# Substitutions in a nanobody against the biotin operon repressor

The target is the biotin operon repressor of Desulfoprunum benzoelyticum, possibly a single domain of it.

Target sequence: MVEMLGEMLGEMLGETRYAILSRIQQNPEITTVKLAQELGLSTTAVEKQIGLLKEQGYLKRVGPAKGGHWQVVAG

Starting nanobody, numbered sequentially along the chain: QVQLVETGGGLVQAGGSLRLSCAASGSTSSIFLMGWFRQAPGKEREFVATINSRGDSTYYADSVKGRFTISRDNGKNMVYLQMHSLKPEDTAIYYCAAASLGSSRSRLFDYYWGQGTQVTVSS

Every structure and outcome here is computed, and no binding has been measured.

## The CDR loops

What does I31F/L101Y, in CDR1 and CDR3, do to the starting nanobody? This mutant is a poorer predicted binder. I31 only grazes the target's A74, while L101 rests against the target's V72 and V73. With both rings present, the mutant cannot be placed reliably. Bulk may be the trouble, but neither substitution can be singled out. The start remains the working design, meaning the best so far.

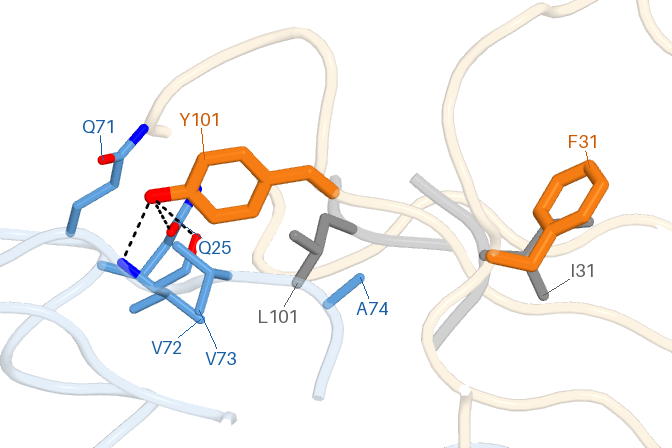
I31F/L101Y near the target's Q25, V72, V73 and A74, with old side chains gray, new ones orange and target residues blue. Each close-up shows one of several predicted models, with close polar atoms joined by dashes; only those that persist from model to model count as bonds in the text.

How does S53L in CDR2 fare? It gives a poorer predicted binder. S53 hydrogen-bonds to the backbone of the target's A74, which a leucine side chain cannot do. Losing that bond is a plausible cause, though the mutant's position is too uncertain to confirm it.

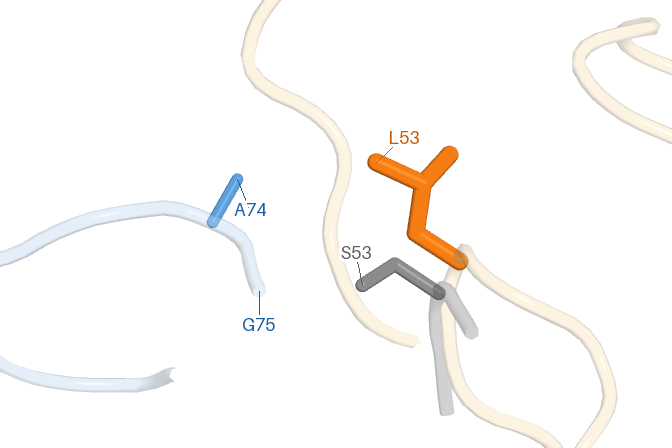
S53L beside the target's A74 and G75.

What follows from Y111I in CDR3? A poorer predicted binder results. Y111 lies across the target's helical V2, L5 and L9, and with isoleucine no dependable arrangement emerges. Both side chains suit a nonpolar surface, so the ring's reach and flat shape probably matter.

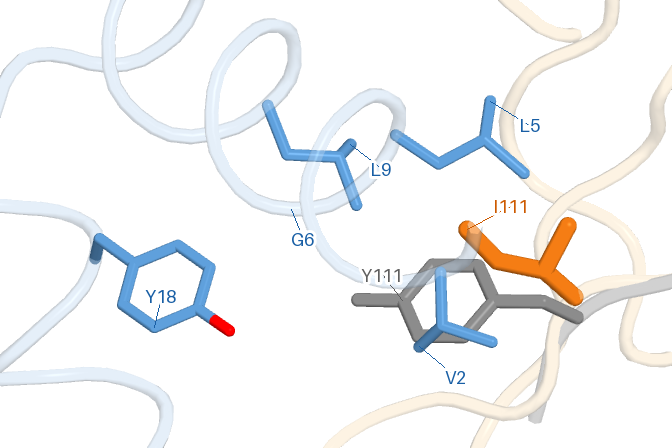
Y111I laid onto the earlier design's pose, with the target's V2, L5, G6, L9 and Y18.

## CDR3 and its surroundings

What is the effect of G102S in CDR3? The mutant is a far better predicted binder and becomes the working design. G102 merely brushes the target's Q25, whereas the backbones of S102 and nearby S104 both hydrogen-bond to it. The target's M8 also trades the binder's Y59 for F37. Since the new bonds use the main chain, replacing flexible glycine may help by settling the loop into a suitable shape.

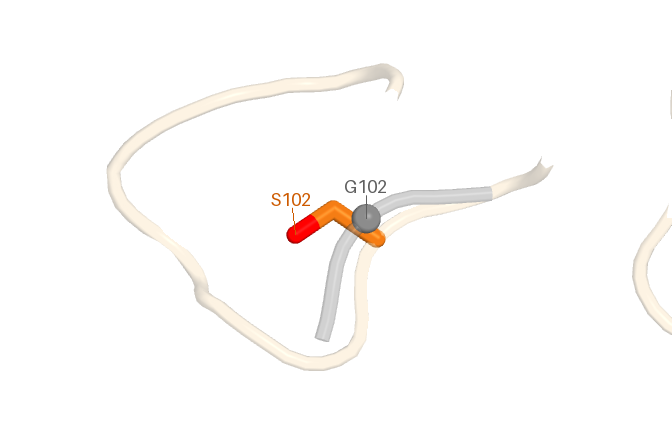
G102S, with no target residue near enough to be drawn.

Next door, how does L101I compare? It makes a better predicted binder and is carried forward. In the working design, leucine already meets the target's V72, V73 and A74, and isoleucine keeps the same partners, while the binder's L108 gains V72. Isoleucine branches closer to the backbone, which may stiffen the loop or fit this nonpolar stretch more snugly.

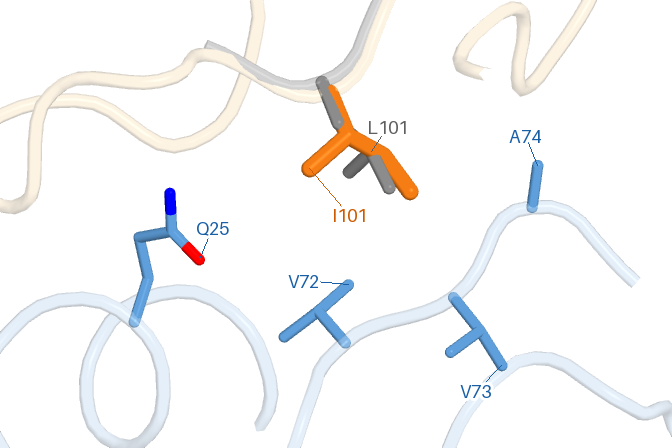
L101I with the target's Q25, V72, V73 and A74.

What happens with F109G, further along CDR3? This is a much poorer predicted binder. F109 nestles against the target's L9, L13 and Y18, while glycine offers only a backbone hydrogen bond to Y18. The nanobody shifts: its S29 and F32 find new contacts, but L33 loses the target's M12 and F37 loses M4 and M8. The ring appears to anchor the whole arrangement.

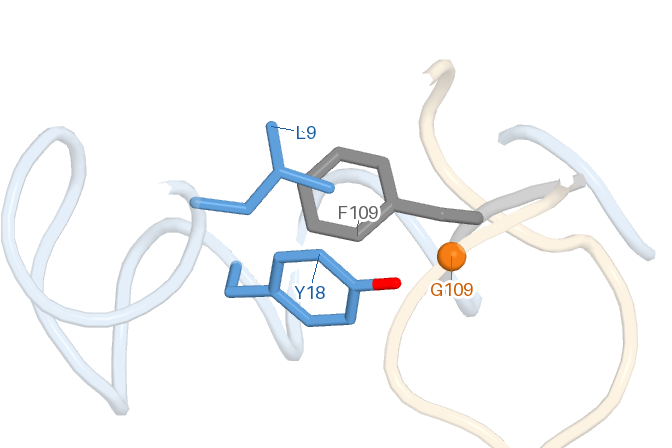
F109G, with the old binder laid onto the new pose, beside the target's L9 and Y18.

How does L33I/I101L, spanning CDR1 and CDR3, turn out? The pair yields a poorer predicted binder. I33 retains the target's L9 and M12 but gives up M8, and L101 keeps isoleucine's partners. The binder's F32 gains the target's A74, while Y59 loses E11 and W113 loses M4. Nonpolar character is unchanged, so shape likely matters, at either or both positions.

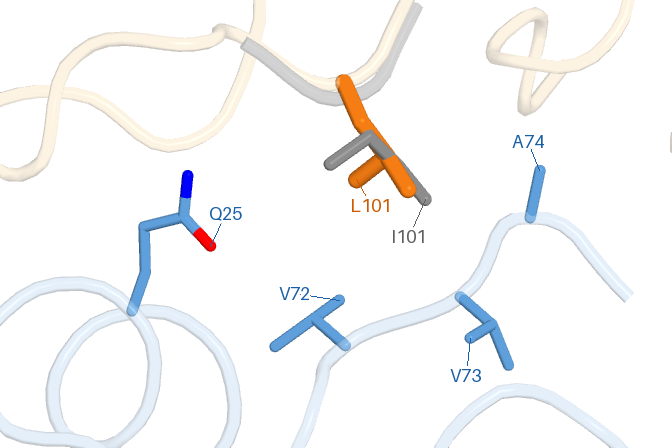
I101L with the target's Q25, V72, V73 and A74.

## CDR2 and the neighbouring loops

What does R54K/S57W do in CDR2? It produces a better predicted binder, which becomes the working design. K54 preserves arginine's hydrogen bond to the backbone of the target's Q56, but leans on G75 instead of Q56. S57 meets only the target's M12, whereas the broad W57 ring also covers E11. Nearby contacts reshuffle, with the target's M12 passing from the binder's L33 to F32. The added coverage plausibly helps, but the credit belongs to the pair.

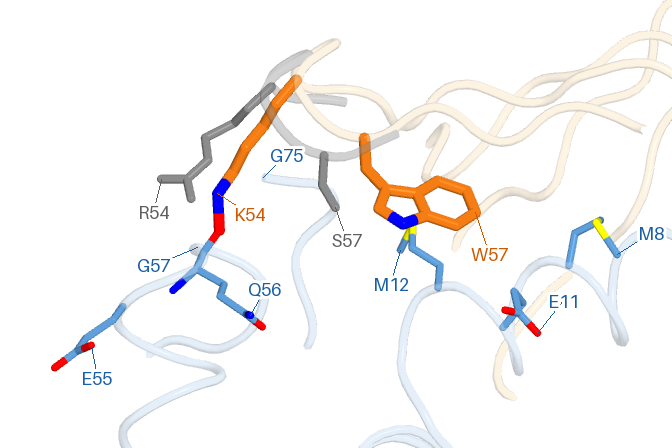
R54K/S57W with the target's M8, E11, M12, Q56 and G75.

What about S53I/S102L, in CDR2 and CDR3? Together they make a far poorer predicted binder. I53 touches the target's A74 but lacks serine's hydrogen bond. L102 keeps the bond to the target's Q25, as a main-chain interaction allows. The binder's L33 also loses the target's M8, and L108 loses V72. The result echoes S53L, although L102 may share the blame.

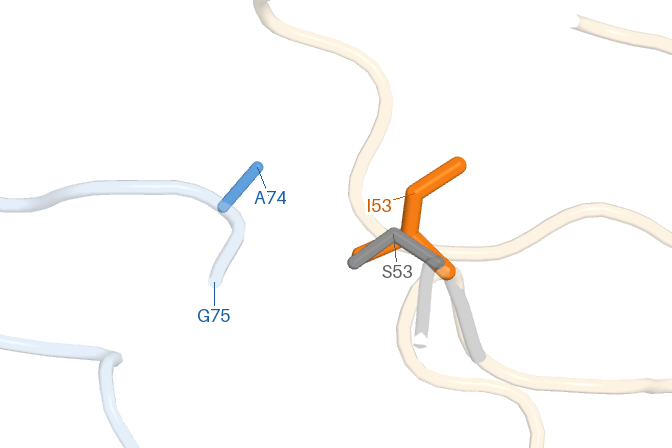
S53I beside the target's A74 and G75.

Where does S29G/S104N, in CDR1 and CDR3, leave the design? It is about as good a predicted binder, and the working design stays. Position 29 only skims the target's A74 with either residue. N104 loses the backbone hydrogen bond to the target's Q25, but the backbone of the binder's R107 makes one instead, which may compensate.

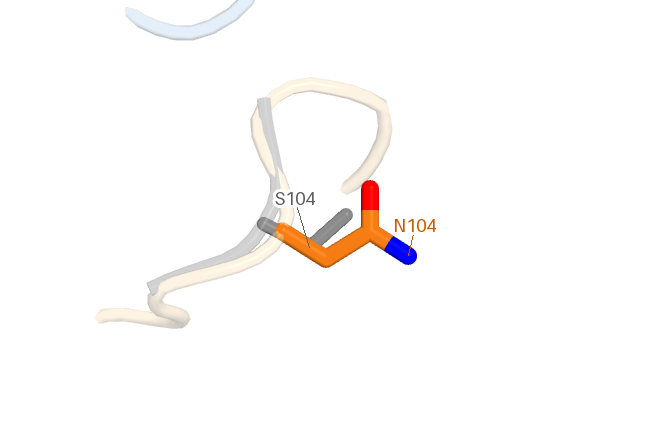
S104N, with no target residue close enough to appear.

## Facing the target's N-terminal helical stretch

How does Y111R in CDR3 perform? Arginine makes a much poorer predicted binder. Of tyrosine's partners on the target, V2, L5 and L9, only L5 remains. The binder's F32 picks up the target's L21, V72 and V73, while I101 loses those valines and N52 loses its hydrogen bond to the target's Y58. Like isoleucine, a flexible charged chain seems unable to replace the ring on this hydrophobic patch.

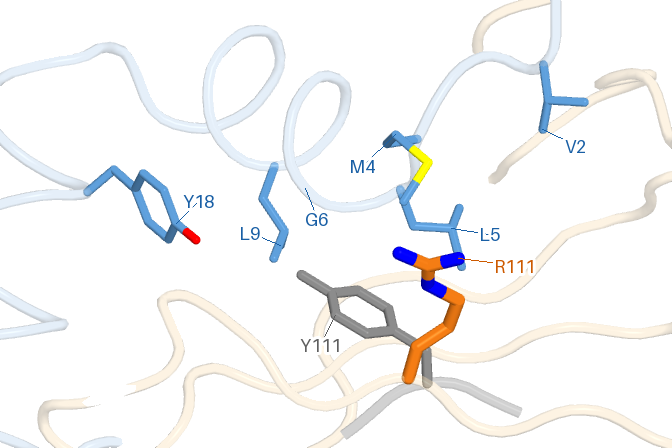
Y111R with the target's V2, M4, L5, L9 and Y18.

What comes of A97Y, at the base of CDR3? The mutant is a poorer predicted binder. Alanine scarcely reaches the target's L5, and tyrosine makes real contact with it. However, the binder's L33 loses the target's M8 and W57 loses E11. The ring may prop the surfaces apart.

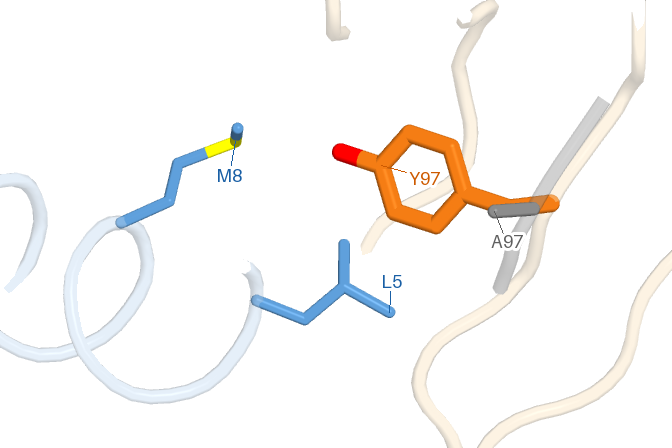
A97Y beside the target's L5 and M8.

How does W57I/S100A, in CDR2 and CDR3, compare? It is a far poorer predicted binder. I57 keeps the target's M12 but no longer reaches E11, and neither residue at 100 has a stable partner. The target's M12 passes from the binder's F32 back to L33, and K54 loses its bond to the target's Q56. Removing the tryptophan is the more visible cause, but S100A could alter the loop's shape.

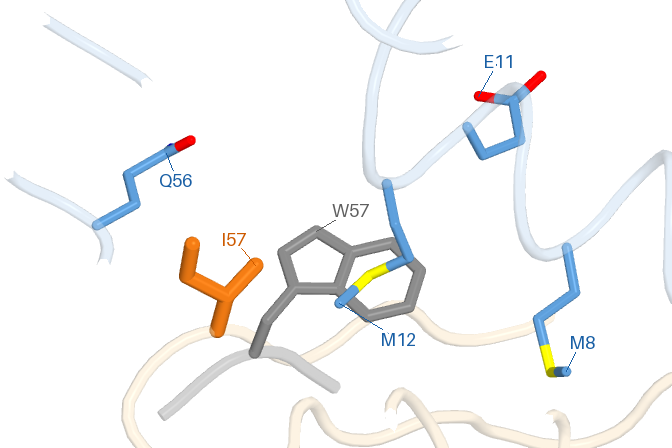
W57I with the target's M8, E11, M12 and Q56.

What does A99M do within CDR3? It leaves a much poorer predicted binder. A99 sits against the target's L9, and methionine extends to L5 as well. Meanwhile the binder's Y111 loses L9, and L33 loses the target's M8. As at position 97, a larger side chain seems to gain contact by crowding out its neighbours.

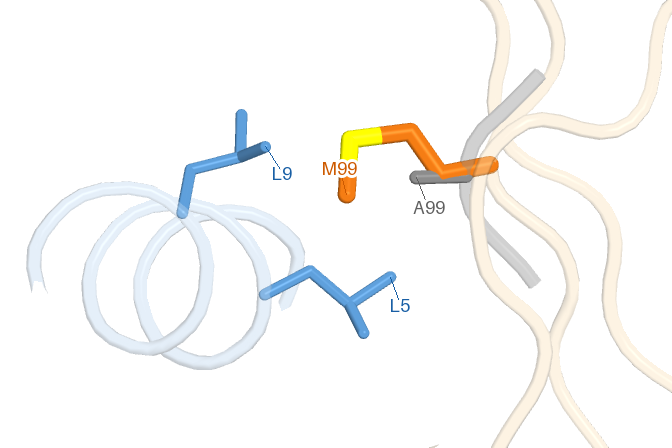
A99M beside the target's L5 and L9.

## CDR1 and the target's C-terminal end

What is the result of F32Y/S53R, in CDR1 and CDR2? A far poorer predicted binder emerges. F32 fits among the target's L9, M12, L13, Y58 and A74, and tyrosine loses L9. R53 touches A74 without serine's hydrogen bond. The binder's L33 regains the target's M12, but N52 loses its bond to Y58. Either a hydroxyl in a largely nonpolar site or an oversized residue at 53 could be responsible.

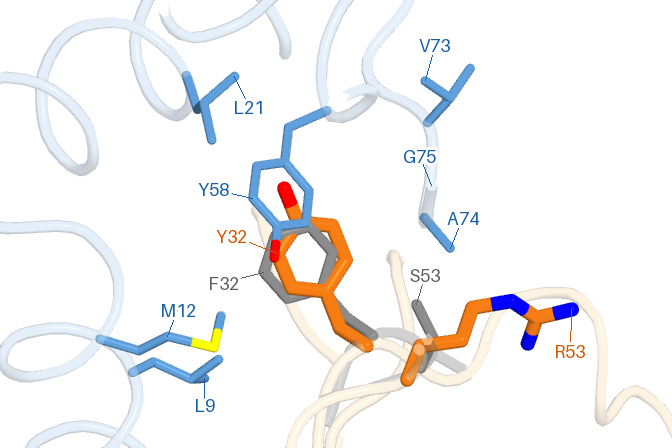
F32Y/S53R with the target's L9, M12, Y58, A74 and G75.

How does L33N in CDR1 fare? It is a poorer predicted binder. Leucine lies against the target's M8 and L9, while asparagine hydrogen-bonds to the M8 backbone and touches L9 and M12. The binder's F37 also replaces Y59 against M8. Burying an amide costs it its bonds to water, and the new bond probably does not repay that.

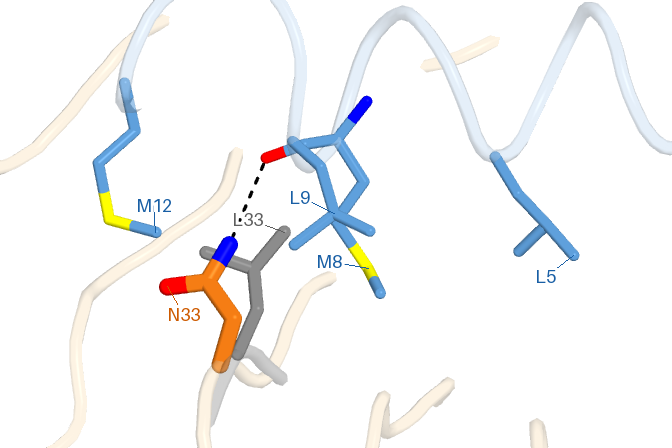
L33N with the target's L5, M8, L9 and M12.

What does I101L in CDR3 do by itself? It gives a poorer predicted binder. Both isomers meet the target's V72, V73 and A74, so the contacts do not explain the difference. The result does agree with L101I, and suggests that leucine here contributed to the setback with L33I/I101L.

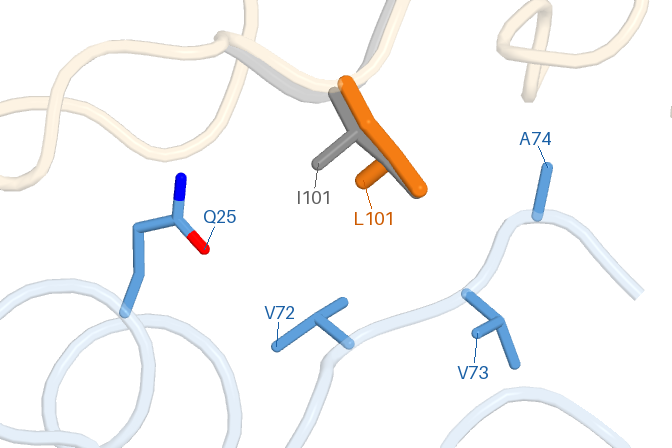
I101L alone, with the target's Q25, V72, V73 and A74.

What happens with F32W in CDR1? The mutant is a much poorer predicted binder. Tryptophan keeps all of phenylalanine's partners, adds the target's L21, V72 and V73, and hydrogen-bonds to the V73 backbone. Yet the binder's N52 and S53 lose their bonds to the target's Y58 and A74. The larger ring probably pushes CDR2 out of register, at a cost its extra contacts cannot offset.

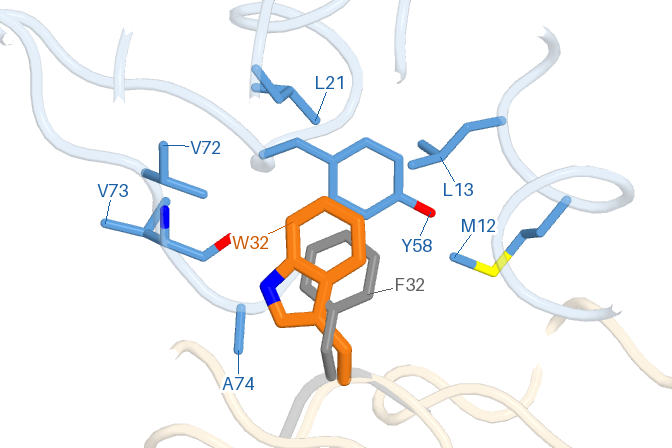
F32W with the target's M12, L13, L21, Y58, V72, V73 and A74.

## The whole interface

The best design carries R54K/S57W/L101I/G102S. It is a far better predicted binder than the start, and its interface is modelled with confidence.

Final sequence: QVQLVETGGGLVQAGGSLRLSCAASGSTSSIFLMGWFRQAPGKEREFVATINSKGDWTYYADSVKGRFTISRDNGKNMVYLQMHSLKPEDTAIYYCAAASISSSRSRLFDYYWGQGTQVTVSS

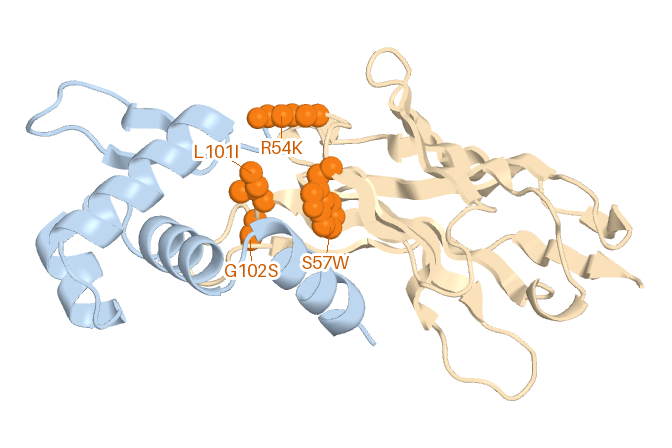
The final complex, with the target pale blue, the binder pale orange and side chains that differ from the start as orange spheres.

The predictions favor a closely fitted hydrophobic face against the target's helical stretch from V2 to L13. The binder's F32, L33, F109 and Y111 carry it, supported by framework residues F37 and F47. Phenylalanine suits 32 and 109, leucine 33, and tyrosine 111, while alanines at 97 and 99 appear to leave their neighbours room. W57, adopted together with K54, extends the cover over the target's E11 and M12.

Around that face, the favored design sets isoleucine at 101 against the target's V72 to A74, and L108 against Y18, L21, S22 and Q25. Serine rather than glycine at 102 lets the CDR3 backbone bond to the target's Q25. In CDR2, N52 bonds to the target's Y58, the small, polar S53 to the A74 backbone, and K54 to the Q56 backbone.

The predictions argue against removing the rings at 109 and 111, putting polar or charged residues at 33 or 111, and enlarging 32, 53, 97 or 99. On this target, an added contact tends not to help when it displaces existing ones.